The target is the RelE/StbE replicon stabilization toxin from bacteria.

Target sequence: MSKDNTHKITWTNKAQKDLRKIPINNVKQILIKIDELEHPRNKWSKKIEKLAKHQYDYRMRVGNYRVMFDLNKTAKIVHIEKIGKRDGNTY

Starting nanobody, numbered sequentially along the chain: QVQLQESGGGLVQAGGSLRLSCAASGSISYFIMMDWDRQAPGKQRELVATINKLGITLYADSVKGRFTISRDNAKNTVYLQMNSLKPEDTAVYYCNALMRTRGRPPYDYWGQGTQVTVSS

Backbone model:
Amino acid sequence: MSKDNTHKITWTNKAQKDLRKIPINNVKQILIKIDELEHPRNKWSKKIEKLAKHQYDYRMRVGNYRVMFDLNKTAKIVHIEKIGKRDGNTY
Amino acid sequence: QVQLQESGGGLVQAGGSLRLSCAASGSISYFIMMDWDRQAPGKQRELVATINKLGITLYADSVKGRFTISRDNAKNTVYLQMNSLKPEDTAVYYCNALMRTRGRPPYDYWGQGTQVTVSS
């Protein structure tokens, strides 16, 4: 019945370093939401925005944090590039 | 369906070490993540360490540099190595596994807990 559209999650070194600066409870929520990207639905959540003029394909909102990622549909890869806070001052 | 059993707790002097184990009844390679939480008397349960299915590890600030989470998929076991223990680390330590459920929020499996007591 189901179609296997499972995507692999890969990470830049920068994104991994970004995680280590974030309080552990917030990281847990971020990781849960990133895991959902392995199993895309018919359309993305409203928390995910396609970026038109950026070096990254998408931005996902998780509370006060933003996850920047790229999607390679042919290889079925979601590549996590950067994780930062929402406000105007990047931490 | 999945059962988690902690072991390795006990009484230890400040500055000492303990290694907690969490044995799972099924393969841990299918979980989204595995955590160690702790709850001291009169306090809320707090997340201490987590390891996801890709091996990314994260720690609460209060334990960074002292605790190490790891896993052994062949033994279906997650470990918490606790070094340089302080009386403030006294708590019941719980193992948690988070599993993805289709069309449903992920849900947790919890162990029964193991007591760690650090005397001064």
């Amino acid at each position: 019945m189901s179609k296997d559209n499972t995507h692999k999650i890969t990470w830049t070194n920068k994104a991994q370093k970004d995680l280590r600066k974030i309080p552990i409870n917030n990281v847990k929520q971020i990781l849960i939401k990133i895991d959902e990207l392995e199993h895309p639905r018919n359309k993305w959540s409203k928390k995910i925005e396609k970026l038109a003029k950026h070096q990254y394909d998408y931005r996902m909102r998780v509370g006060n944090y933003r996850v920047m990622f790229d999607l390679n549909k042919t290889a079925k890869i979601v590549h996590i590039e950067k994780i930062g806070k929402r406000d105007g001052n990047t931490y | 369906q999945v059962q988690l059993q902690e072991s390795g707790g006990g009484l230890v002097q400040a500055g000492g070490s303990l290694r907690l184990s969490c044995a799972a009844s099924g393969s841990i390679s299918y979980f989204i993540m595995m955590d160690w939480d702790r709850q001291a008397p009169g306090k809320q349960r707090e997340l201490v360490a987590t390891i996801n299915k890709l091996g990314i590890t994260l720690y609460a600030d209060s334990v960074k540099g002292r605790f190490t989470i790891s896993r052994d998929n062949a033994k279906n076991t997650v470990y918490l190595q606790m070094n340089s223990l302080k009386p403030e680390d006294t708590a019941v330590y719980y193992c948690n596994a988070l599993m993805r459920t289709r069309g449903r929020p992920p849900y947790d499996y919890w162990g029964q807990g193991t007591q760690v007591t650090v005397s001064s």

All structures and binding outcomes described here are computed predictions, not measurements.

The first step changes the binder's Thr50 to Asn, in CDR2, and the predicted outcome is no real change in binding. Threonine rests against the target's Ile24, whereas the more polar asparagine only grazes Ile24 and Leu31. Elsewhere the binder loosens its hydrophobic hold on the target's Leu19 but gains polar bonds to Lys28, changes that may cancel. The starting design remains the baseline.

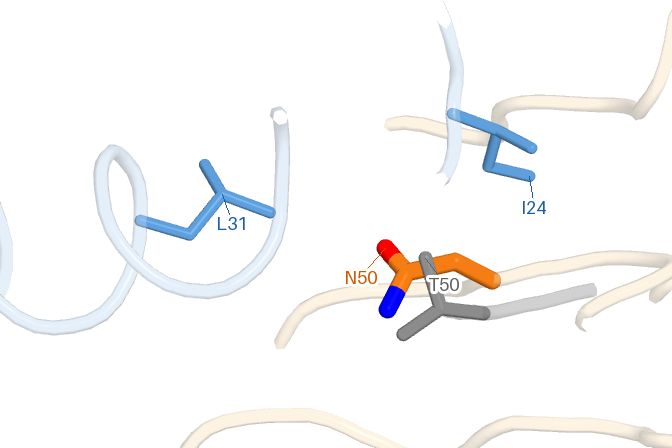
Thr50 to Asn beside the target's Ile24 and Leu31, with the old side chain gray, the new one orange and target residues blue. Dashes in these pictures mark polar contacts in a single prediction; the text counts only contacts that most of the models share.

Ile32 to His in CDR1, together with Arg100 to Ala in CDR3: modelled binding deteriorates versus the baseline. The binder's Ile32 lies against the target's Asp35, while Arg100 forms salt bridges with Asp35 and Glu38 and a hydrogen bond to His39. The variant cannot be placed reliably on the target, so its contacts are unknown. Removing a positive charge from an acidic patch is a plausible cause, but the edits cannot be judged separately, and both are dropped.

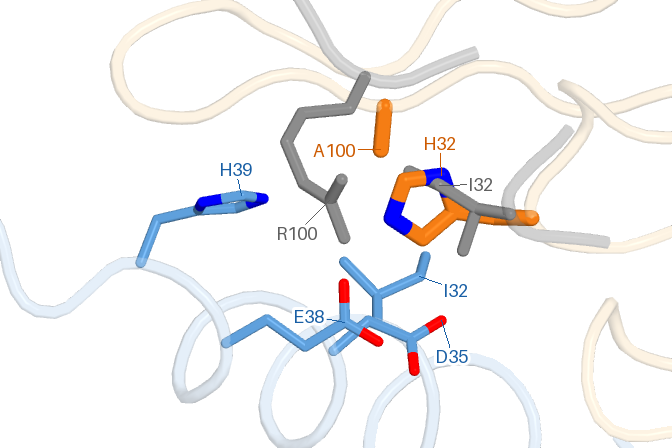
Arg100 to Ala and Ile32 to His, with the target's Ile32, Asp35, Glu38 and His39.

The predicted effect of Ile32 to Val with Leu54 to Gln, judged against the baseline, is a large improvement. The smaller valine keeps the contact with the target's Asp35. In CDR2, leucine only brushes the target's strand residues Ile9 and Trp11, while glutamine settles against Ile9. The binder's Arg100 also gains a salt bridge to Glu36. Either edit could be responsible, and both enter the baseline.

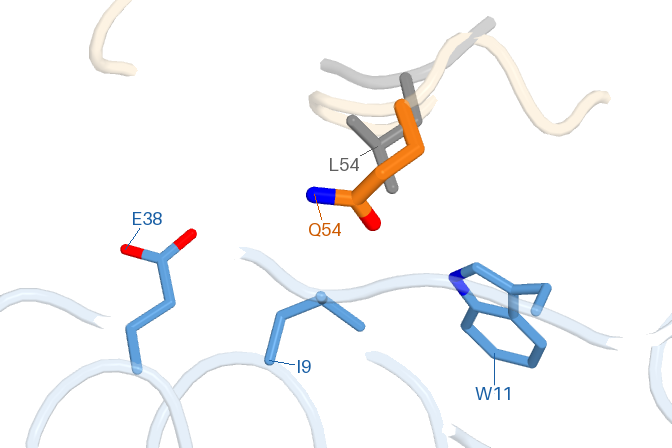
Leu54 to Gln near the target's Ile9, Trp11 and Glu38.

The outcome of Asn52 to Tyr, in CDR2, is a predicted loss of binding. Asparagine makes glancing contact with the target's Trp11 and Leu31, and tyrosine presses more fully on Leu31. However, the binder's Arg100 loses its salt bridge to Glu36, suggesting that the ring is accommodated at a cost elsewhere. Asn52 stays.

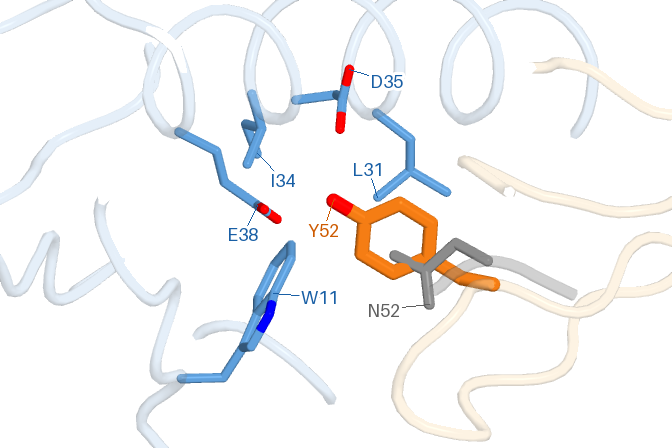
Asn52 to Tyr among the target's Trp11, Leu31, Ile34, Asp35 and Glu38.

Asn96 to Ala, at the base of CDR3: computed binding falls below the baseline. Asparagine just reaches the target's Lys28, while alanine makes no lasting contact, and the binder's Leu58 slips off Leu19. A residue with little direct contact may still help to seat the binder, and Asn96 is retained.

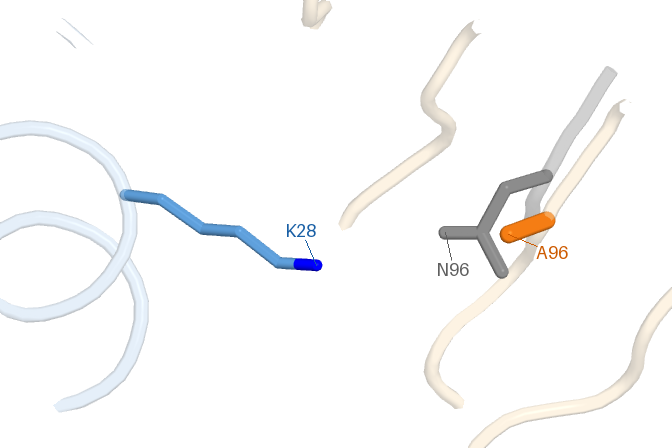
Asn96 to Ala near the target's Lys28.

The modelled effect of Gln54 to Ala is a reduction in binding from the baseline. Alanine gives up glutamine's contact with the target's Ile9 and only skims Trp11, and the salt bridge from the binder's Arg100 to Glu36 disappears. A methyl group seems too short to engage this strand, so glutamine stays.

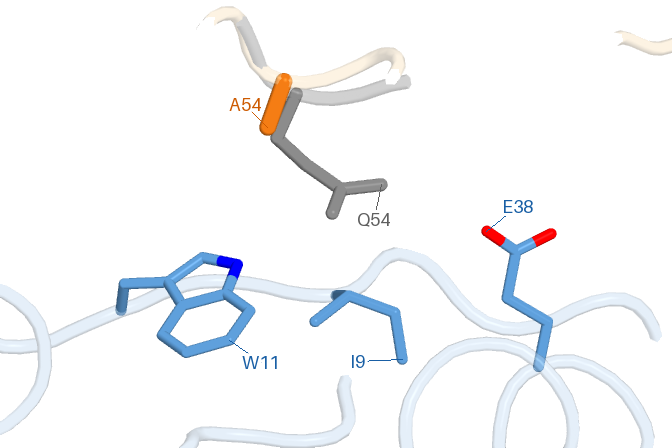
Gln54 to Ala beside the target's Ile9, Trp11 and Glu38.

The outcome of Arg102 to Lys, in CDR3, is weaker predicted binding. The charge is conserved, and neither side chain holds a consistent contact with the target. Elsewhere the binder's Leu47 picks up the target's Asn25, and Gln54 hydrogen-bonds to Trp11. These contacts do not explain the loss, and the edit is discarded.

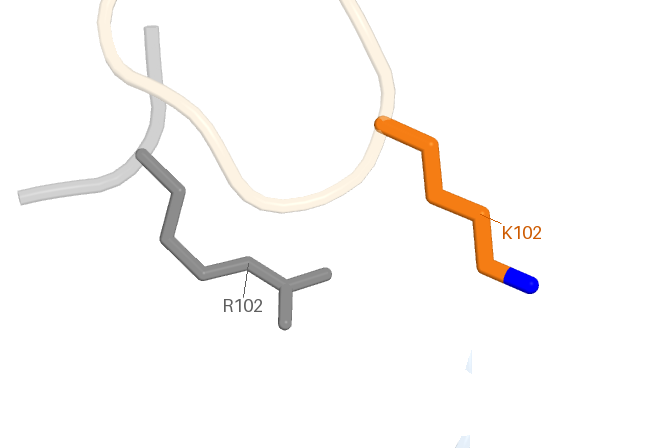
Arg102 to Lys, with the old binder laid onto the new pose and no target residue close enough to be drawn.

Asn96 to Leu with Arg100 to Lys: predicted binding deteriorates sharply versus the baseline. Leucine loses the light touch on the target's Lys28, lysine keeps neither of arginine's salt bridges to Asp35 and Glu36, and the binder's Leu58 leaves Arg20. Arginine's broad guanidinium group may span neighboring carboxylates better than a single amino group can, though the edit at 96 could also account for the loss. Neither is kept.

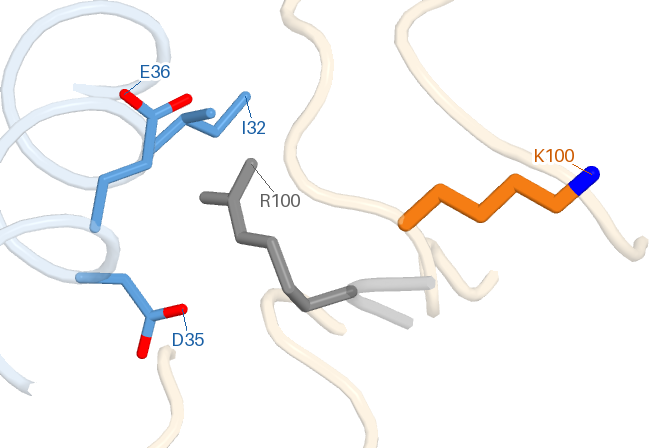
Arg100 to Lys facing the target's Ile32, Asp35 and Glu36.

The computed effect of Asn96 to Gln, judged against the baseline, is a large reduction in binding. The longer amide turns a marginal contact with the target's Lys28 into a hydrogen bond. Meanwhile the binder's Leu58 loses the target's Leu19, and Arg100 loses Glu36. The new bond may come with a poorer overall fit, and the baseline stands.

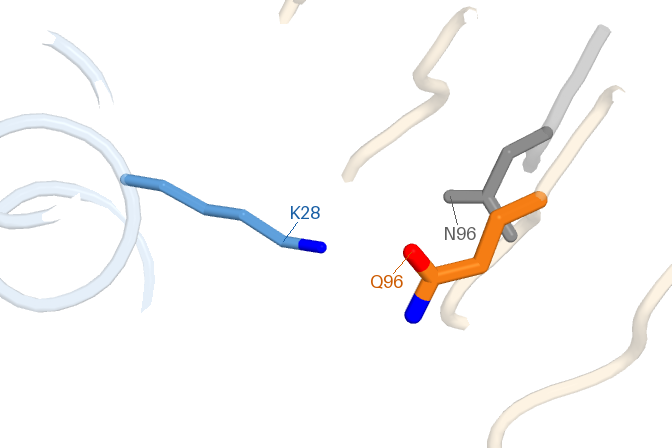
Asn96 to Gln beside the target's Lys28.

The outcome of Asn96 to Asp is a large loss of predicted binding. Aspartate forms a salt bridge with the target's Lys28, which asparagine only brushes, and no other contact changes, so the contacts do not explain the result. Since smaller, longer and charged replacements all fare worse, asparagine may have a structural role at the base of the loop. It stays.

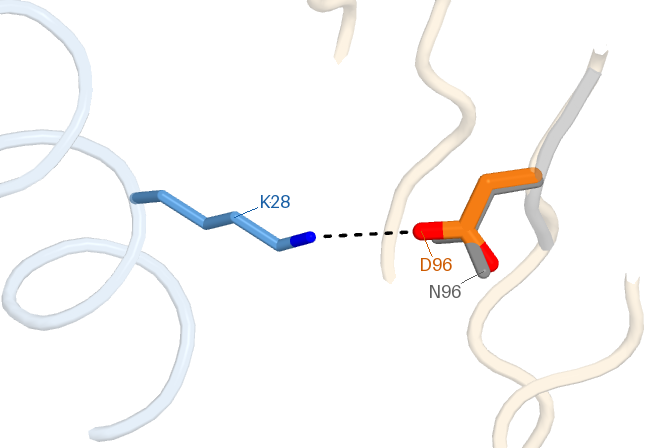
Asn96 to Asp beside the target's Lys28.

Thr50 to Gln: modelled binding declines from the baseline. Threonine's firm contact with the target's Ile24 gives way to faint ones with Ile24, Val27 and Leu31. Despite new polar bonds elsewhere, the binder's Leu47 loses Lys28, Leu58 loses Ile24 and Arg100 loses Glu36. Given that asparagine is tolerated here, the longer amide probably fits this hydrophobic patch less well. Thr50 is retained.

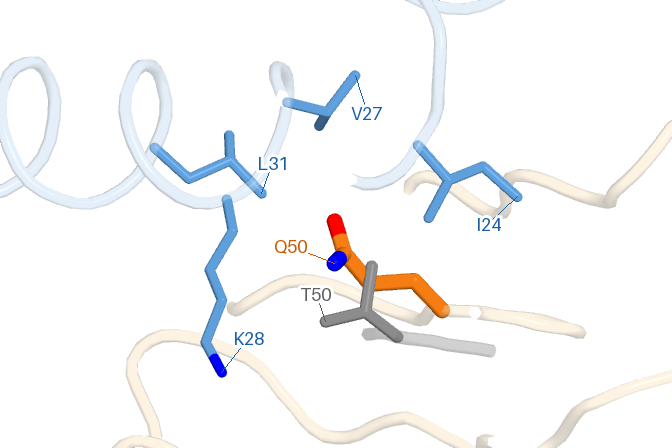
Thr50 to Gln among the target's Ile24, Val27, Lys28 and Leu31.

The predicted effect of Met33 to Leu, in CDR1, is an improvement in binding over the baseline. Methionine lies against the target's Lys28 and Leu31, and leucine keeps these contacts while adding the target's Ile32. The binder's Gln54 also comes to rest on Trp11 and hydrogen-bonds to it. A branched, less flexible side chain appears to suit this nonpolar stretch of helix, and Leu33 joins the baseline.

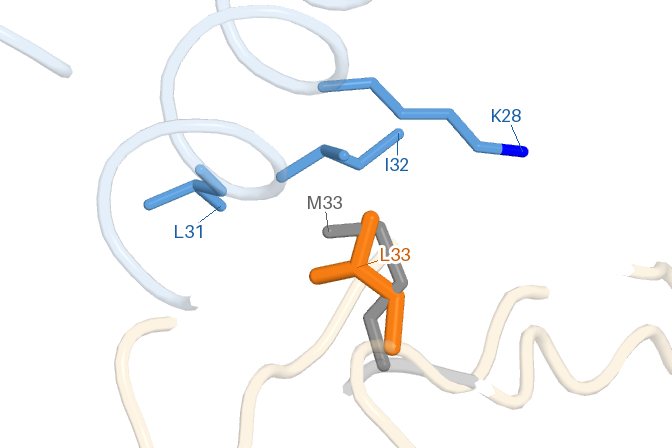
Met33 to Leu against the target's Lys28, Leu31 and Ile32.

The outcome of Asn52 to Tyr on this baseline is a large predicted loss of binding. The ring lies against the target's Trp11 and Leu31, which asparagine only grazes. Its binder neighbors rearrange: Gln54 stops resting on Trp11 and bonds to the backbone of Ile9, while Ile56 trades Gln16 for Leu19. Tyrosine again seems to disturb the surrounding fit, and it is set aside.

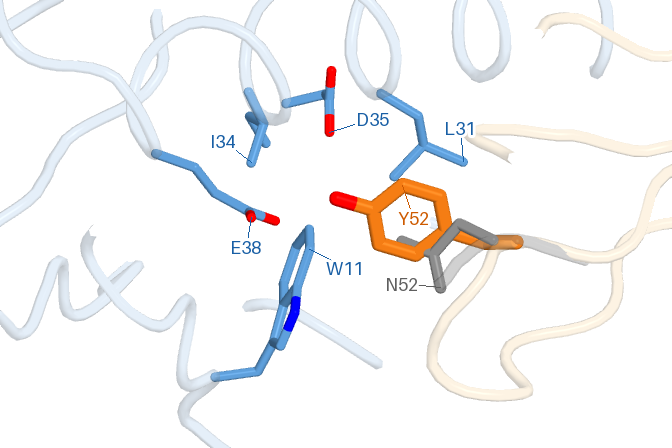
Asn52 to Tyr with the target's Trp11, Leu31, Ile34, Asp35 and Glu38.

Leu58 to Phe, in CDR2: computed binding improves over the baseline. Leucine covers the target's Leu19, Arg20, Ile24 and Val27, and phenylalanine holds all of these while extending to Leu31. The binder's framework Lys64 gains a hydrogen bond to the backbone of Arg20, although Gln54 no longer lies closely against Ile9 and Trp11. The ring probably fills this broad, largely hydrophobic surface more completely, and Phe58 is carried forward.

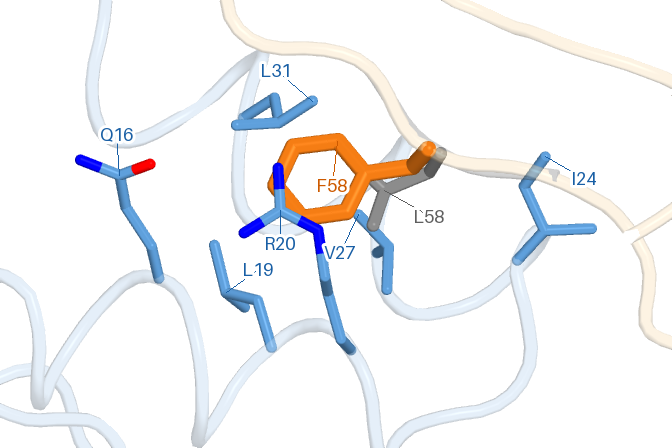
Leu58 to Phe among the target's Gln16, Leu19, Arg20, Ile24, Val27 and Leu31.

The modelled effect of Asn52 to Tyr with Ile56 to Gln, judged against the baseline, is neutral. Tyrosine firms up the contact with the target's Leu31. In the same loop, isoleucine rests on Trp11 and Gln16, whereas glutamine only skims these and Arg20. The binder's Gln54 gains a hydrogen bond to the target's backbone, while Lys64 and Arg100 lose theirs. With no net benefit, the pair is not adopted.

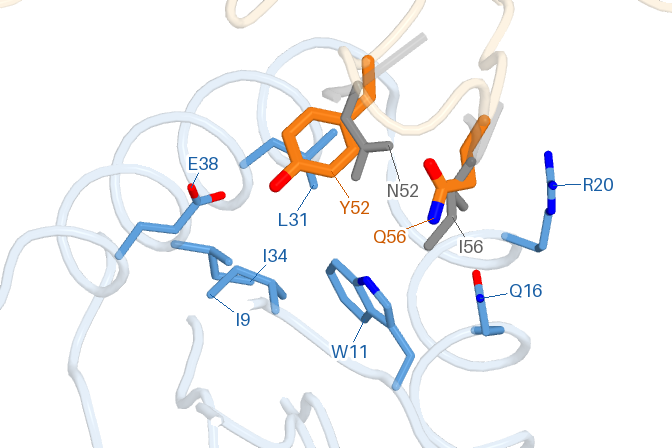
Asn52 to Tyr and Ile56 to Gln near the target's Ile9, Trp11, Gln16, Arg20 and Leu31.

The outcome of Asn52 to Tyr alone, with Phe58 in place, is a loss of predicted binding. Tyrosine again turns a faint contact with the target's Leu31 into a close one, but the binder's Ile56 leaves Gln16, and Lys64 and Arg100 lose their hydrogen bonds to the target's backbone. Comparison with the previous step suggests that Gln56 offsets the cost of the ring. Asn52 remains.

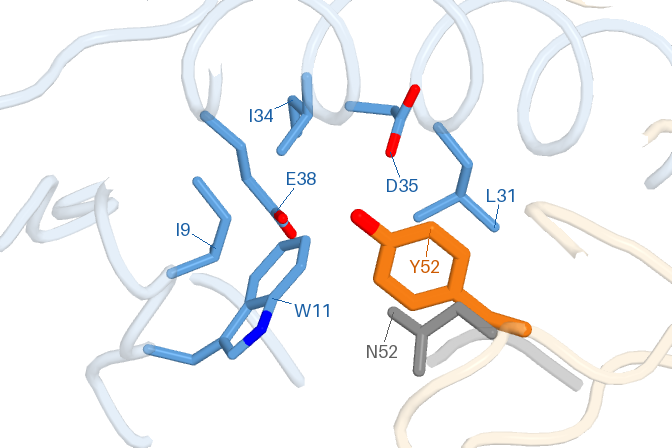
Asn52 to Tyr near the target's Ile9, Trp11, Leu31, Asp35 and Glu38.

Met34 to Val, in CDR1: predicted binding holds steady versus the baseline. Neither side chain keeps contact with the target, as expected for a position that usually faces the nanobody's core. The binder's Asp35 and Asn96 engage the target's Lys28 more closely, without evident benefit, and Met34 stays.

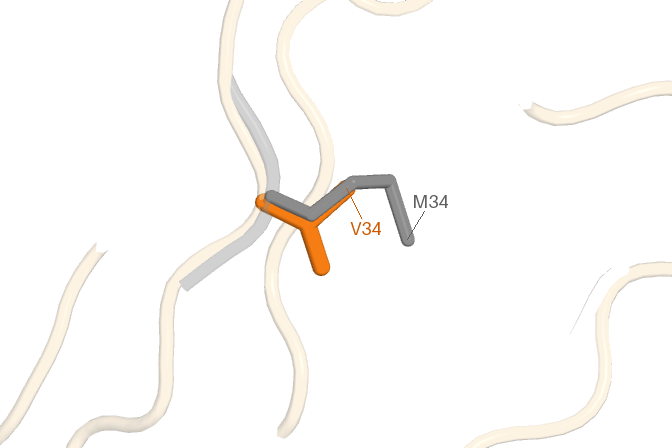
Met34 to Val, with no target residue close enough to be drawn.

The computed effect of Asn52 to Tyr with Leu98 to Val, judged against the baseline, is neutral. Tyrosine reaches beyond asparagine's glancing contacts to lie against the target's Leu31 and Asp35, hydrogen-bonding to the latter. In CDR3, valine preserves leucine's contact with the target's Ile32. The binder's Leu33, Ile56 and Lys64 lose their contacts with Leu31, Gln16 and Arg20, respectively. Because tyrosine alone is unfavorable, the smaller residue at 98 seems to compensate, but the pair offers no gain and is not kept.

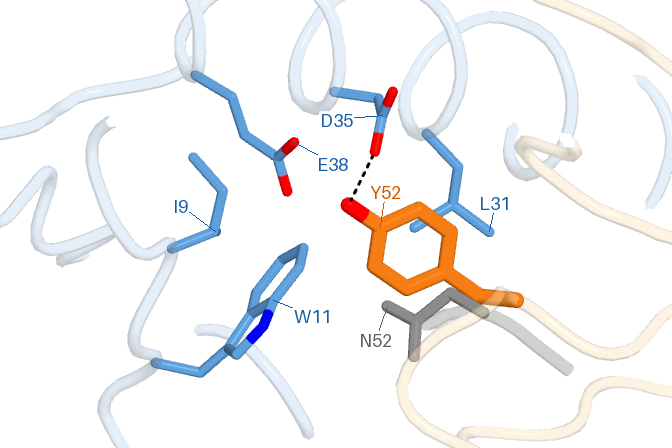
Asn52 to Tyr beside the target's Ile9, Trp11, Leu31, Asp35 and Glu38.

The best design overall carries Ile32 to Val, Met33 to Leu, Leu54 to Gln and Leu58 to Phe. It is predicted to bind far better than the starting nanobody, and its interface is modelled with confidence.

Final sequence: QVQLQESGGGLVQAGGSLRLSCAASGSISYFVLMDWDRQAPGKQRELVATINKQGITFYADSVKGRFTISRDNAKNTVYLQMNSLKPEDTAVYYCNALMRTRGRPPYDYWGQGTQVTVSS

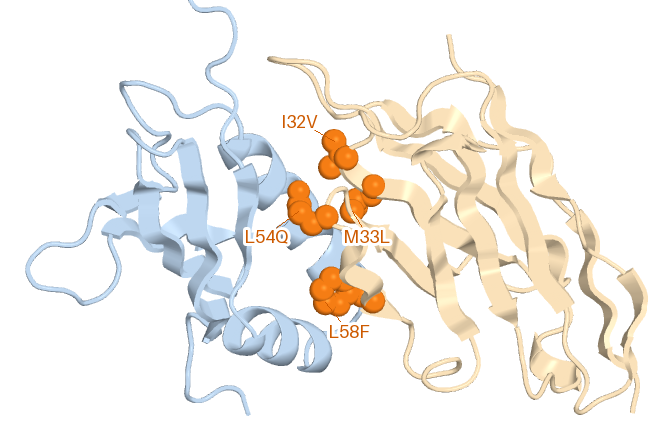
The whole final complex, with the target pale blue, the binder pale orange and the side chains that differ from the start as orange spheres.

The predictions favor a binder that covers the target's hydrophobic helical surface with well-fitted nonpolar side chains. An aromatic ring at binder position 58 spans the target's Leu19, Arg20, Ile24, Val27 and Leu31, and leucine at 33 lies against Lys28 and Leu31. The binder's framework Leu47 and compact Thr50 cover the target's Ile24, Ile56 meets Trp11 and Gln16, and Leu98 rests on the target's Ile32.

Around this surface, the predictions favor complementary charges and hydrogen bonds. The binder's Lys53 pairs with the target's Asp35 and Glu38, and Arg100 also pairs with that Asp35, which the binder's Val32 touches. The binder's own Asp35 answers the target's Lys28. Glutamine at 54 has the reach to hydrogen-bond to the target's Trp11, while the binder's Thr57 backbone and Lys64 bond to Arg20. Arginine at 100 looks worth preserving, although it is only ever replaced alongside another edit.

The predictions disfavor replacing the binder's Asn96, shortening Gln54 to alanine, lengthening Thr50 to glutamine and exchanging Arg102 for lysine. Tyrosine at 52 is unfavorable alone and only breaks even with a second edit. An added contact, even a salt bridge, is no assurance of better predicted binding, and the single edits that help here are hydrophobic exchanges that keep a residue's existing contacts and extend them.